# Shaping a minibinder against a B12-binding domain-containing protein

The target is a B12-binding domain-containing protein, possibly just one domain of it. Its site combines acidic side chains, exposed loop backbone and the end of the last helix.

Target sequence: MIMSKEKIKVITAKIGTDGHYRGIEAVTRALRDAGMEVIYLGAGRRVEEVVTAVIQEDADVLGLSFLCGGHMQAMRRVMARVKEENLGHVLVVVGGIIYDDEIPEMKELGVAEVFLPGTPLKQGVADYVSREVEKRRAFSEK

Starting binder, 65 residues: SIVRRRKRRLLYAIRSKGNPSPEEIAKLVIKISKRLPESIIREALEKVYPGDEEKQKEVFDLIFQ

The two are predicted to dock like this:
Amino acid sequence: MIMSKEKIKVITAKIGTDGHYRGIEAVTRALRDAGMEVIYLGAGRRVEEVVTAVIQEDADVLGLSFLCGGHMQAMRRVMARVKEENLGHVLVVVGGIIYDDEIPEMKELGVAEVFLPGTPLKQGVADYVSREVEKRRAFSEK
Amino acid sequence: SIVRRRKRRLLYAIRSKGNPSPEEIAKLVIKISKRLPESIIREALEKVYPGDEEKQKEVFDLIFQ
């Protein structure tokens, strides 16, 4: 008997005025190639729209891309909403241009990983996401 | 399925609180899952309090009065 493994469901988006699409679209495609269900919301999204989509889709992962700044304020708002909505099971990852001295604050907010430019999409991003979702699913099933 | 994913959200939230009281668990269920089917709530409570029907009932009664 062949049972379908429950797909990892991912929301990807760009919040605010960041119009750089190539990186997030490449990540979206790599995650789909790894067998994940990826819903890319596009750019120009507000924090509330992104969090609502995570809830409505019952997503396992939220991936946000930032190439034009504003990311620390946006992520403070996103992670506050994640906490308020009891979405701790959701793996939150961030990609793009994030400075080294900002990464500790990102992780203190609850961002699981920050992927800098040049991170391999399959071995570095997709494999990481698969492992971390599996850990969170196992934690729920204890 | 949607049911499985929502149960997982609830269980993760409960377990993230360490060793919550029945009252804390009931409040969390009410906050997250006002309209979850009773069967899903019972499945979650069995995982939180395995085989402890008294504590499961205590939480269930706090949710539904």
């Amino acid at each position: 008997m062949i049972m379908s493994k429950e797909k990892i469901k991912v929301i990807t988006a760009k919040i605010g005025t960041d119009g750089h699409y190539r990186g997030i679209e490449a990540v979206t495609r790599a995650l789909r190639d790894a067998g994940m269900e990826v819903i890319y919301l596009g750019a120009g999204r507000r924090v509330e729209e992104v969090v609502t989509a995570v809830i409505q889709e019952d997503a396992d992962v939220l991936g946000l891309s930032f190439l034009c700044g504003g990311h620390m304020q946006a992520m403070r708002r996103v992670m506050a909403r994640v906490k308020e909505e009891n979405l701790g099971h959701v793996l939150v990852v961030v990609g793009g241009i994030i400075y080294d001295d900002e990464i500790p604050e990102m992780k203190e907010l609850g961002v699981a990983e920050v992927f800098l430019p040049g991170t391999p999409l399959k071995q570095g991003v997709a494999d990481y996401v698969s492992r971390e979702v599996e850990k969170r699913r196992a934690f729920s099933e204890k | 399925s949607i049911v499985r994913r929502r149960k997982r959200r609830l269980l993760y939230a409960i377990r993230s609180k360490g060793n919550p009281s029945p009252e804390e668990i009931a409040k969390l269920v009410i906050k997250i899952s006002k309209r979850l089917p009773e069967s899903i709530i019972r499945e979650a409570l069995e995982k939180v309090y395995p085989g402890d029907e008294e504590k499961q009932k205590e939480v269930f009664d706090l949710i539904f009065q």

All structures and changes in binding described here are predictions, not measurements. Each step mutates the baseline, meaning the best design so far. Mutated residues always belong to the binder, and the partners they touch belong to the target.

## Helix 1 and the framework behind it

Problem 1. In helix 1, Arg5 forms salt bridges with target Glu6 and Asp60, while Arg15 hydrogen-bonds to the backbone of Ser140 and Lys142. What follows from Arg5 to Ile with Arg15 to Glu?

Solution. Computed binding goes down, so the starting design remains the baseline. Ile5 only rests against target Asp58, and Glu15 against Phe139. Losing the arginines' polar contacts probably explains the drop.

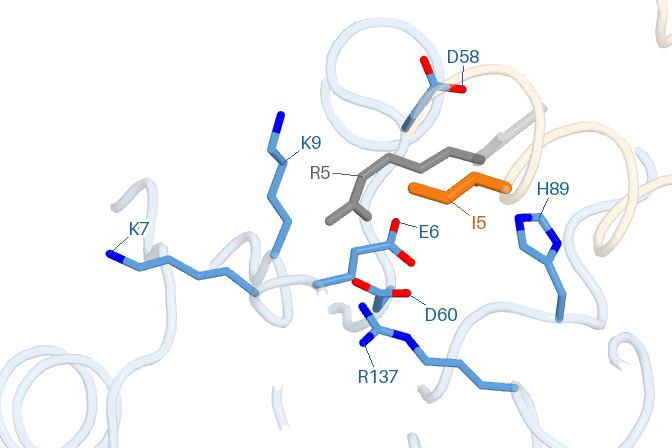
Arg5 to Ile, old side chain gray and new orange, with target residues including Glu6, Asp58 and Asp60 in blue. The close-ups each come from a single predicted structure, whose polar contacts are dashed; the text follows the consensus of the predictions, so the two can differ.

Problem 2. Neither Ser33, in a loop, nor Phe64, in helix 4, steadily touches the target. What do Ser33 to Gly and Phe64 to Tyr do?

Solution. Computed binding goes up, and both mutations enter the baseline. Neither makes a steady contact, although binder Arg15 now leans on target Ser140. The contacts offer no clear explanation.

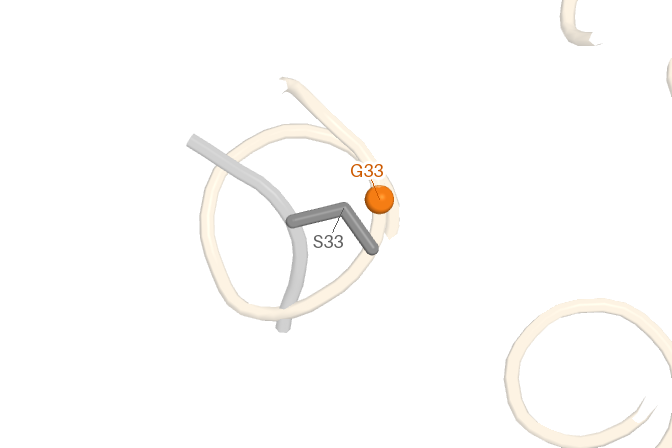
Ser33 to Gly, with no target residue near enough to draw.

## Around target Asn86 and the C-terminal end

Problem 3. Ile32 in helix 2 lies against target Asn86, and Lys47 in helix 3 pairs with Glu141. How does Ile32 to Asn with Lys47 to Gln fare?

Solution. The design is predicted to bind much more weakly. Asn32 still meets Asn86, but Gln47 only grazes Glu141, and binder Arg9 loses contacts with target Asn86 and Leu87. Ile32 may help seat this target loop against Arg9.

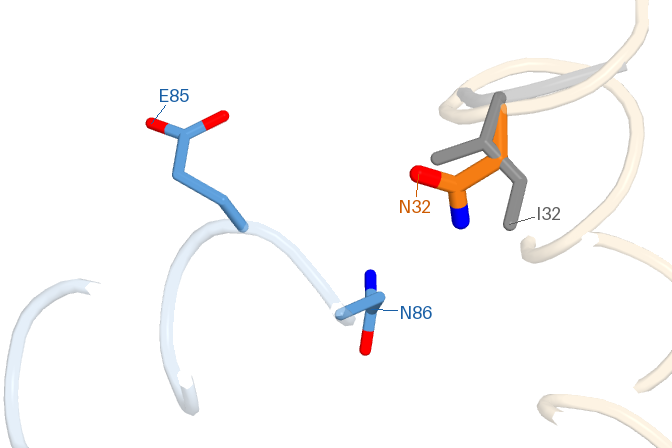
Ile32 to Asn beside target Glu85 and Asn86.

Problem 4. Arg4 in helix 1 forms a salt bridge with target Glu6, and Arg15 lies across Phe139, Ser140 and Lys142. What happens with Arg4 to Asn and Arg15 to Asp?

Solution. Computed binding goes down sharply. Asn4 hardly reaches Glu6, and Asp15 keeps only Phe139. Aspartate is short and cannot donate hydrogen bonds to backbone carbonyls, which probably contributes.

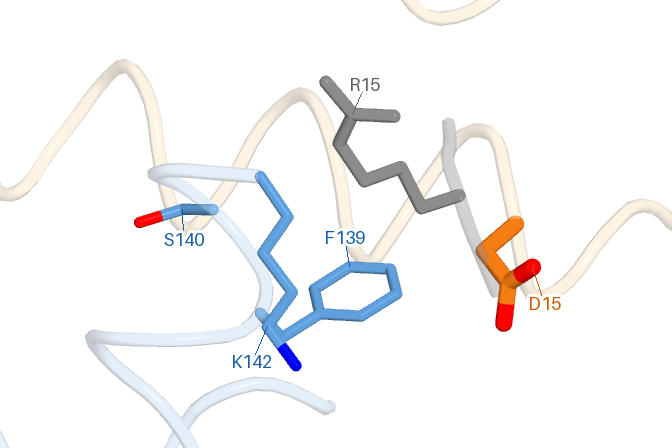
Arg15 to Asp beside target Phe139, Ser140 and Lys142.

Problem 5. Binder Lys7 in helix 1 has no steady partner, whereas Ile32 meets target Asn86. What is the effect of Lys7 to Leu with Ile32 to Asn?

Solution. Much weaker binding is predicted. Leu7 finds no partner, Asn32 only brushes Asn86, and binder Arg9 loses the same loop contacts as in step 3. That repetition casts suspicion on the shared Asn32, though it is never tested alone.

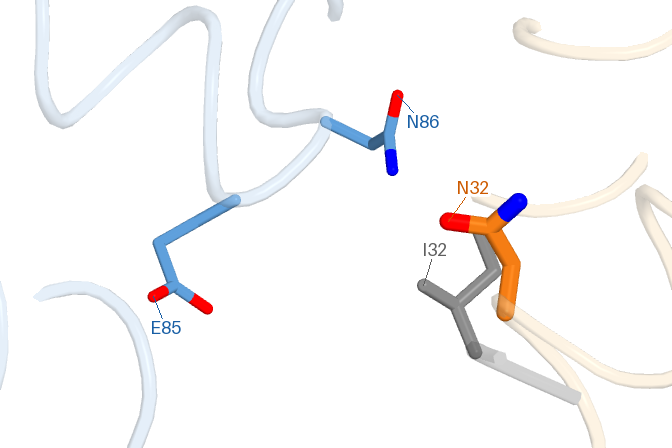
Ile32 to Asn near target Glu85 and Asn86.

Problem 6. Arg6 in helix 1 pairs with target Asp58, while Arg15 holds the backbone of Ser140 and Lys142. What comes of Arg6 to Asn and Arg15 to Leu?

Solution. Computed binding goes far down, and the binder can no longer be placed reliably. New contacts cannot be read, but removing two widely spaced anchors plausibly unseats the helix.

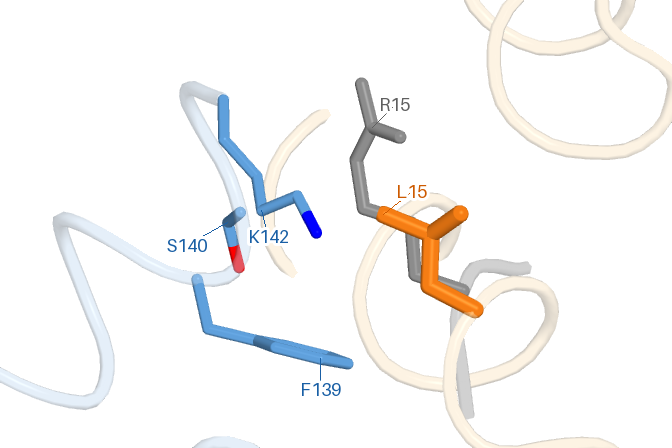
Arg15 to Leu with target Phe139, Ser140 and Lys142.

Problem 7. Ala13 in helix 1 grazes target Asn86, and Lys47 pairs with Glu141. How do Ala13 to His and Lys47 to Gly compare with the baseline?

Solution. This variant is predicted to bind more weakly. His13 gains a hydrogen bond to the Asn86 backbone, but Gly47 has no steady contact, and binder Arg8 and Arg9 each lose one. The losses apparently outweigh the gain.

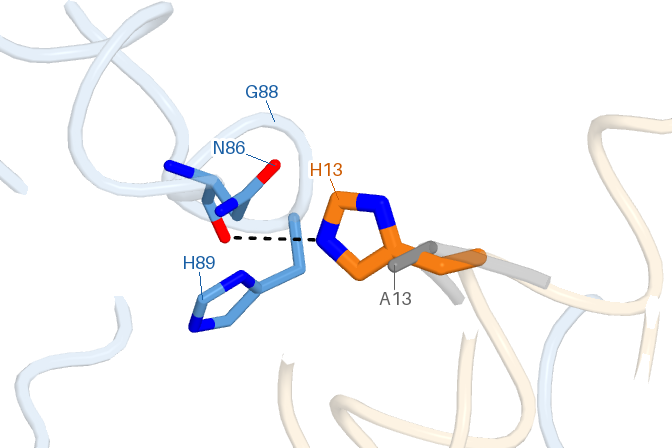
Ala13 to His near target Asn86, Gly88 and His89.

Problem 8. Binder Lys7 still lacks a partner, and Lys47 still pairs with target Glu141. What about Lys7 to Leu with Lys47 to Met?

Solution. The design is predicted to bind more tightly and becomes the baseline. Met47 lies against Glu141, while Leu7 makes no steady contact. A long nonpolar chain may serve in place of the salt bridge, and leucine may steady helix 1, but their shares cannot be separated.

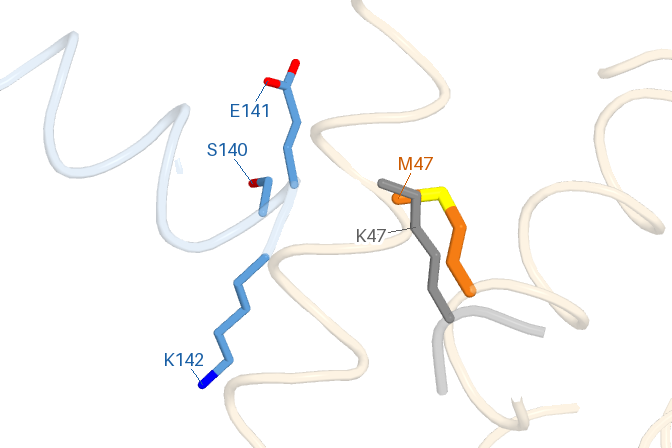
Lys47 to Met beside target Ser140, Glu141 and Lys142.

## The contact face of helix 1

Problem 9. Arg5 engages target Glu6, Asp58 and Asp60, and Arg6 pairs with Asp58. What results from Arg5 to Asn and Arg6 to Tyr?

Solution. Computed binding goes down steeply. Asn5 retains contact with Asp58, including a hydrogen bond to its backbone, and Tyr6 merely brushes target Ile55. Both positions lose their salt bridges, suggesting that this acidic patch prefers positive partners.

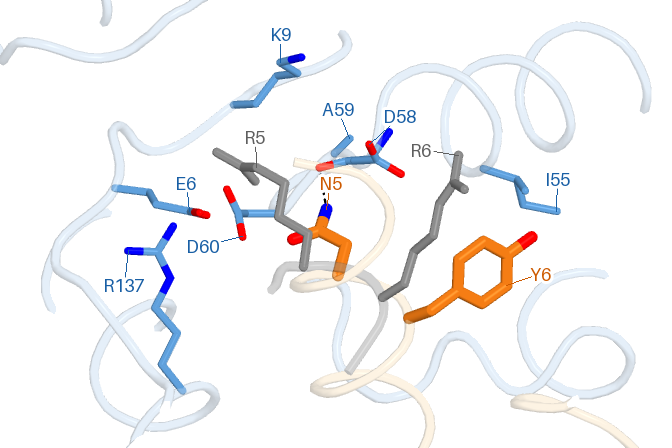
Arg5 to Asn and Arg6 to Tyr near target Glu6, Ile55, Asp58 and Asp60.

Problem 10. In this baseline Arg4 only grazes target Glu6, while Tyr12 nestles among Gly88, His89, Arg136 and Phe139. How do Arg4 to Ala and Tyr12 to Arg fare?

Solution. Far weaker binding is predicted, with no dependable placement of the binder. The likelier cause is Arg12, which removes a well-packed ring and could bring positive charge near target Arg136.

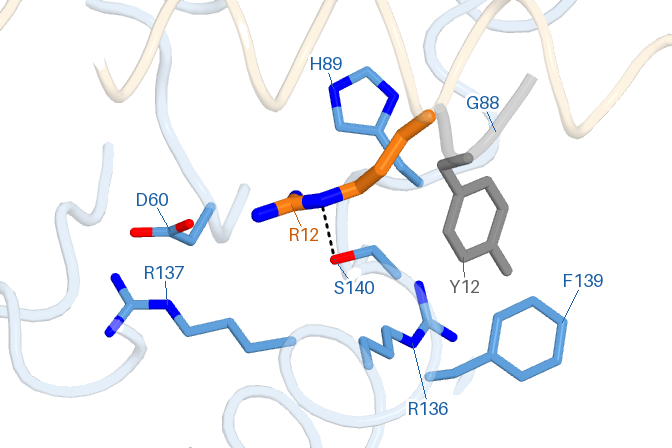
Tyr12 to Arg with target Gly88, His89, Arg136 and Phe139.

Problem 11. Arg9 hydrogen-bonds to the backbone of target Glu85 and Asn86 and touches Leu87 and His89; Leu11 meets Ser140. What do Arg9 to Ala and Leu11 to Asn change?

Solution. Computed binding goes down a long way. Asn11 still meets Ser140, but Ala9 keeps only His89. A methyl group cannot hydrogen-bond to the loop, which is probably a major cost.

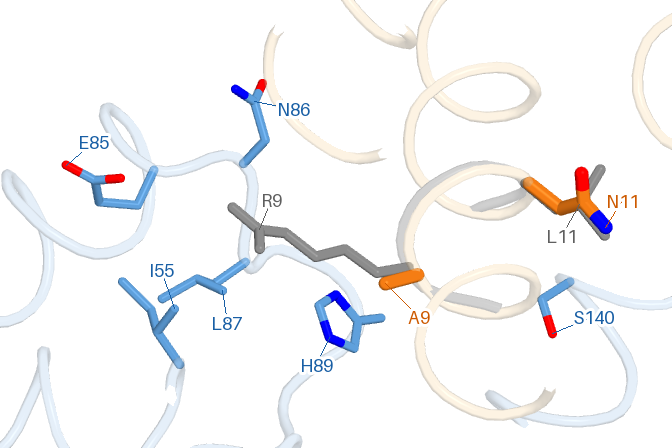
Arg9 to Ala and Leu11 to Asn near target Glu85, Asn86, His89 and Ser140.

Problem 12. Arg8 forms salt bridges with target Glu6 and Glu141, and Lys31 in helix 2 hydrogen-bonds to the Glu84 backbone. What follows Arg8 to Val with Lys31 to Met?

Solution. The variant is predicted to bind much more weakly. Val8 touches target Met3 and His89, Met31 grazes Asn86, and binder Arg5 loses its bridge to Glu6. The new packing seems a poor substitute for the polar links.

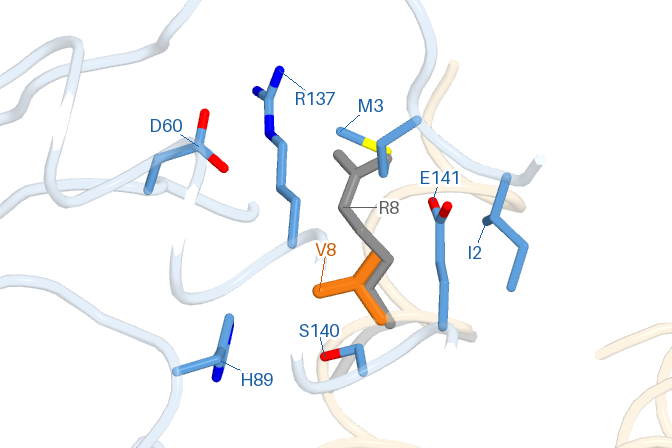
Arg8 to Val near target Met3, His89, Ser140 and Glu141.

Problem 13. Arg6 pairs with target Asp58, and Arg9 grips the stretch from Glu85 to His89. How does the design respond to Arg6 to Gly and Arg9 to Gln?

Solution. Computed binding goes down greatly. Gln9 preserves the hydrogen bonds to the backbone but loses target Leu87, and Gly6 has no steady partner. Lost positive charge and glycine's tendency to loosen helices may both matter.

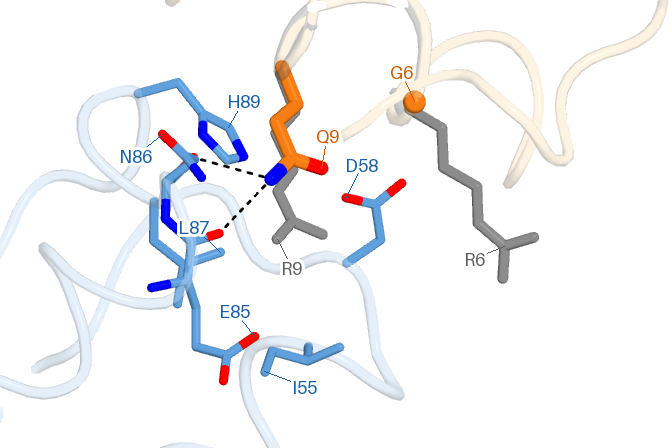
Arg9 to Gln and Arg6 to Gly near target Asp58, Glu85, Asn86 and Leu87.

Problem 14. Ser16 in helix 1 lightly touches target Phe139, and Glu38 in helix 3 has no steady partner. What do Ser16 to Ala and Glu38 to Gln bring?

Solution. Computed binding is essentially unchanged, and the baseline stays. Ala16 still brushes Phe139 and Gln38 remains unpartnered, so both positions appear peripheral.

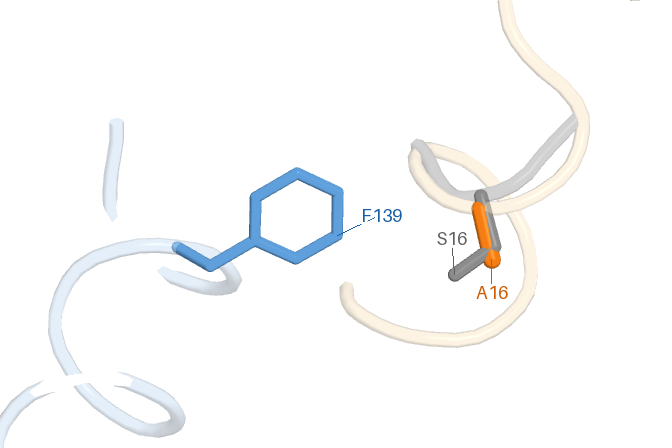
Ser16 to Ala beside target Phe139.

## Helix 2 and the adjoining loop

Problem 15. Binder Ile2 in helix 1 skims target Asp58, and Ile32 rests on Asn86. What happens with Ile2 to Arg and Ile32 to Met?

Solution. Weaker binding is predicted. Arg2 gains no salt bridge, Met32 scarcely reaches Asn86, and binder Lys31 loses its bond to target Glu84. Flexible methionine may fit here less snugly than isoleucine.

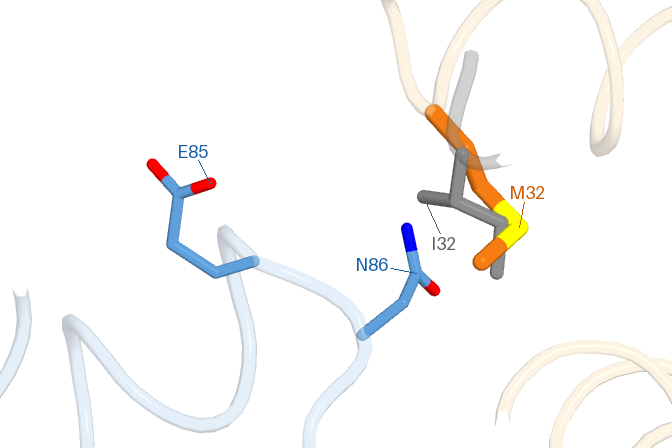
Ile32 to Met near target Glu85 and Asn86.

Problem 16. Lys31 bonds to the backbone of target Glu84, next to the contact between Ile32 and Asn86. How do Lys31 to Val and Ile32 to Leu perform?

Solution. Computed binding goes down. Leu32 maintains the Asn86 contact, but Val31 has no steady partner. The missing hydrogen bond is a plausible cause, though leucine's different branching could contribute.

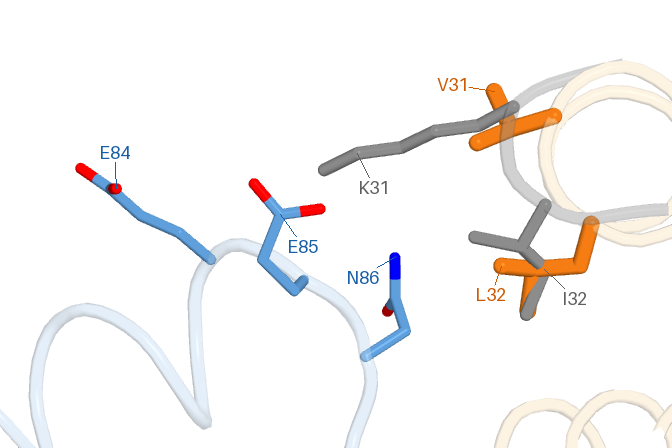
Ile32 to Leu and Lys31 to Val beside target Glu84, Glu85 and Asn86.

Problem 17. Arg35 in the loop and Val59 in helix 4 make no lasting target contact. What is the effect of Arg35 to Asp with Val59 to Ala?

Solution. The design is predicted to bind more tightly, and both mutations join the baseline. Neither new residue steadily touches the target, so the contacts leave this gain unexplained.

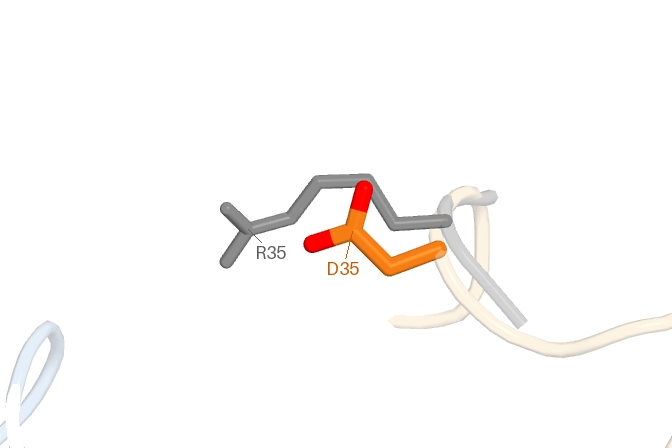
Arg35 to Asp, with no target residue within drawing range.

## Facing the target's last helix

Problem 18. Met47 lies against target Glu141, and Ala59 has no partner. What comes of Met47 to Gln with Ala59 to Val?

Solution. Computed binding goes down. Gln47 only skims target Ser140, Val59 stays unpartnered, and binder Arg8 loses its bridge to Glu141. A looser hold there may be responsible, but so may undoing half of step 17.

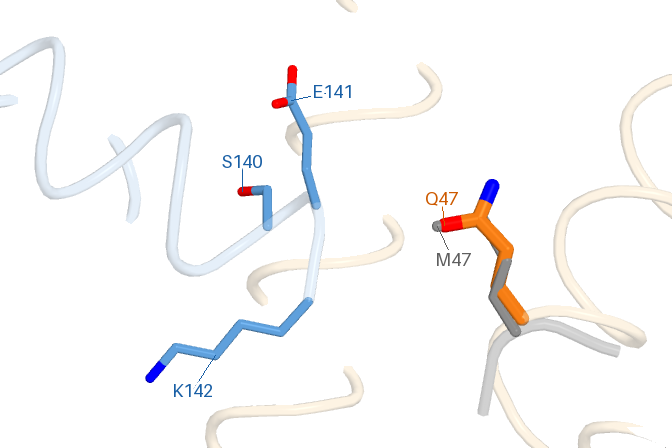
Met47 to Gln near target Ser140, Glu141 and Lys142.

Problem 19. Tyr12 sits among target Gly88, His89, Arg136 and Phe139, and Ala13 grazes Asn86. What do Tyr12 to Thr and Ala13 to Ser do?

Solution. Much weaker binding is predicted, and the binder's position becomes uncertain. Threonine is probably too small to replace the ring, and both new residues tend to be poor helix formers.

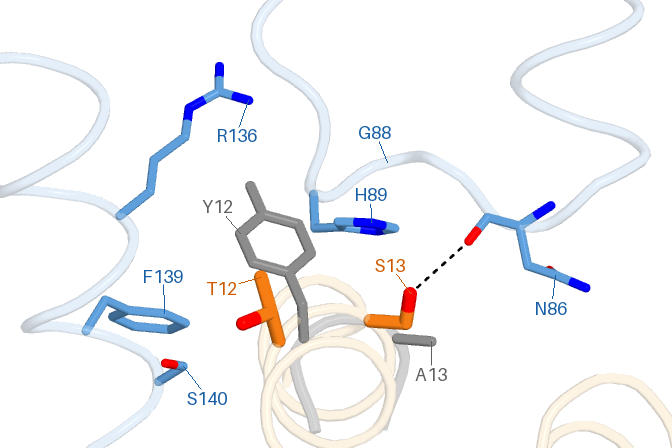
Tyr12 to Thr and Ala13 to Ser with target Asn86, His89, Arg136 and Phe139.

## The whole interface

The best design comes from step 17 and carries Lys7 to Leu, Ser33 to Gly, Arg35 to Asp, Lys47 to Met, Val59 to Ala and Phe64 to Tyr. It is predicted to bind much more tightly than the start, with a confidently modelled interface.

Final binder: SIVRRRLRRLLYAIRSKGNPSPEEIAKLVIKIGKDLPESIIREALEMVYPGDEEKQKEAFDLIYQ

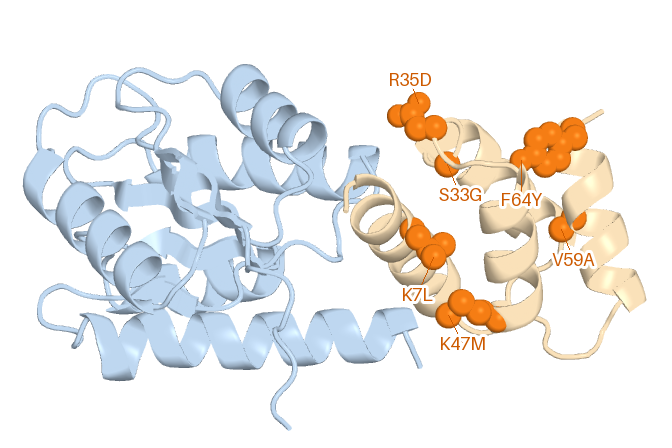
The final complex, target pale blue and binder pale orange, with mutated side chains as orange spheres.

The predictions favor an arginine-rich helix 1. Binder Arg4, Arg5, Arg6 and Arg8 supply positive charge to target Glu6, Asp58, Asp60 and Glu141, while Arg9 and Arg15 offer long hydrogen-bond donors to exposed target backbone. Between these two, position 12 appears to need a large ring such as tyrosine.

On the binder's flanks, the favored residues are a hydrogen-bonding lysine at 31, a branched isoleucine at 32 and a long, nonpolar methionine at 47. Because mutations come in pairs, each individual preference is an inference.

The predictions argue against shortening, neutralizing or reversing the charge of the contact arginines, removing the Tyr12 ring, or placing asparagine at 32. They favor preserving that face and exploring around it, since every retained mutation except Met47 lies outside steady contact with the target.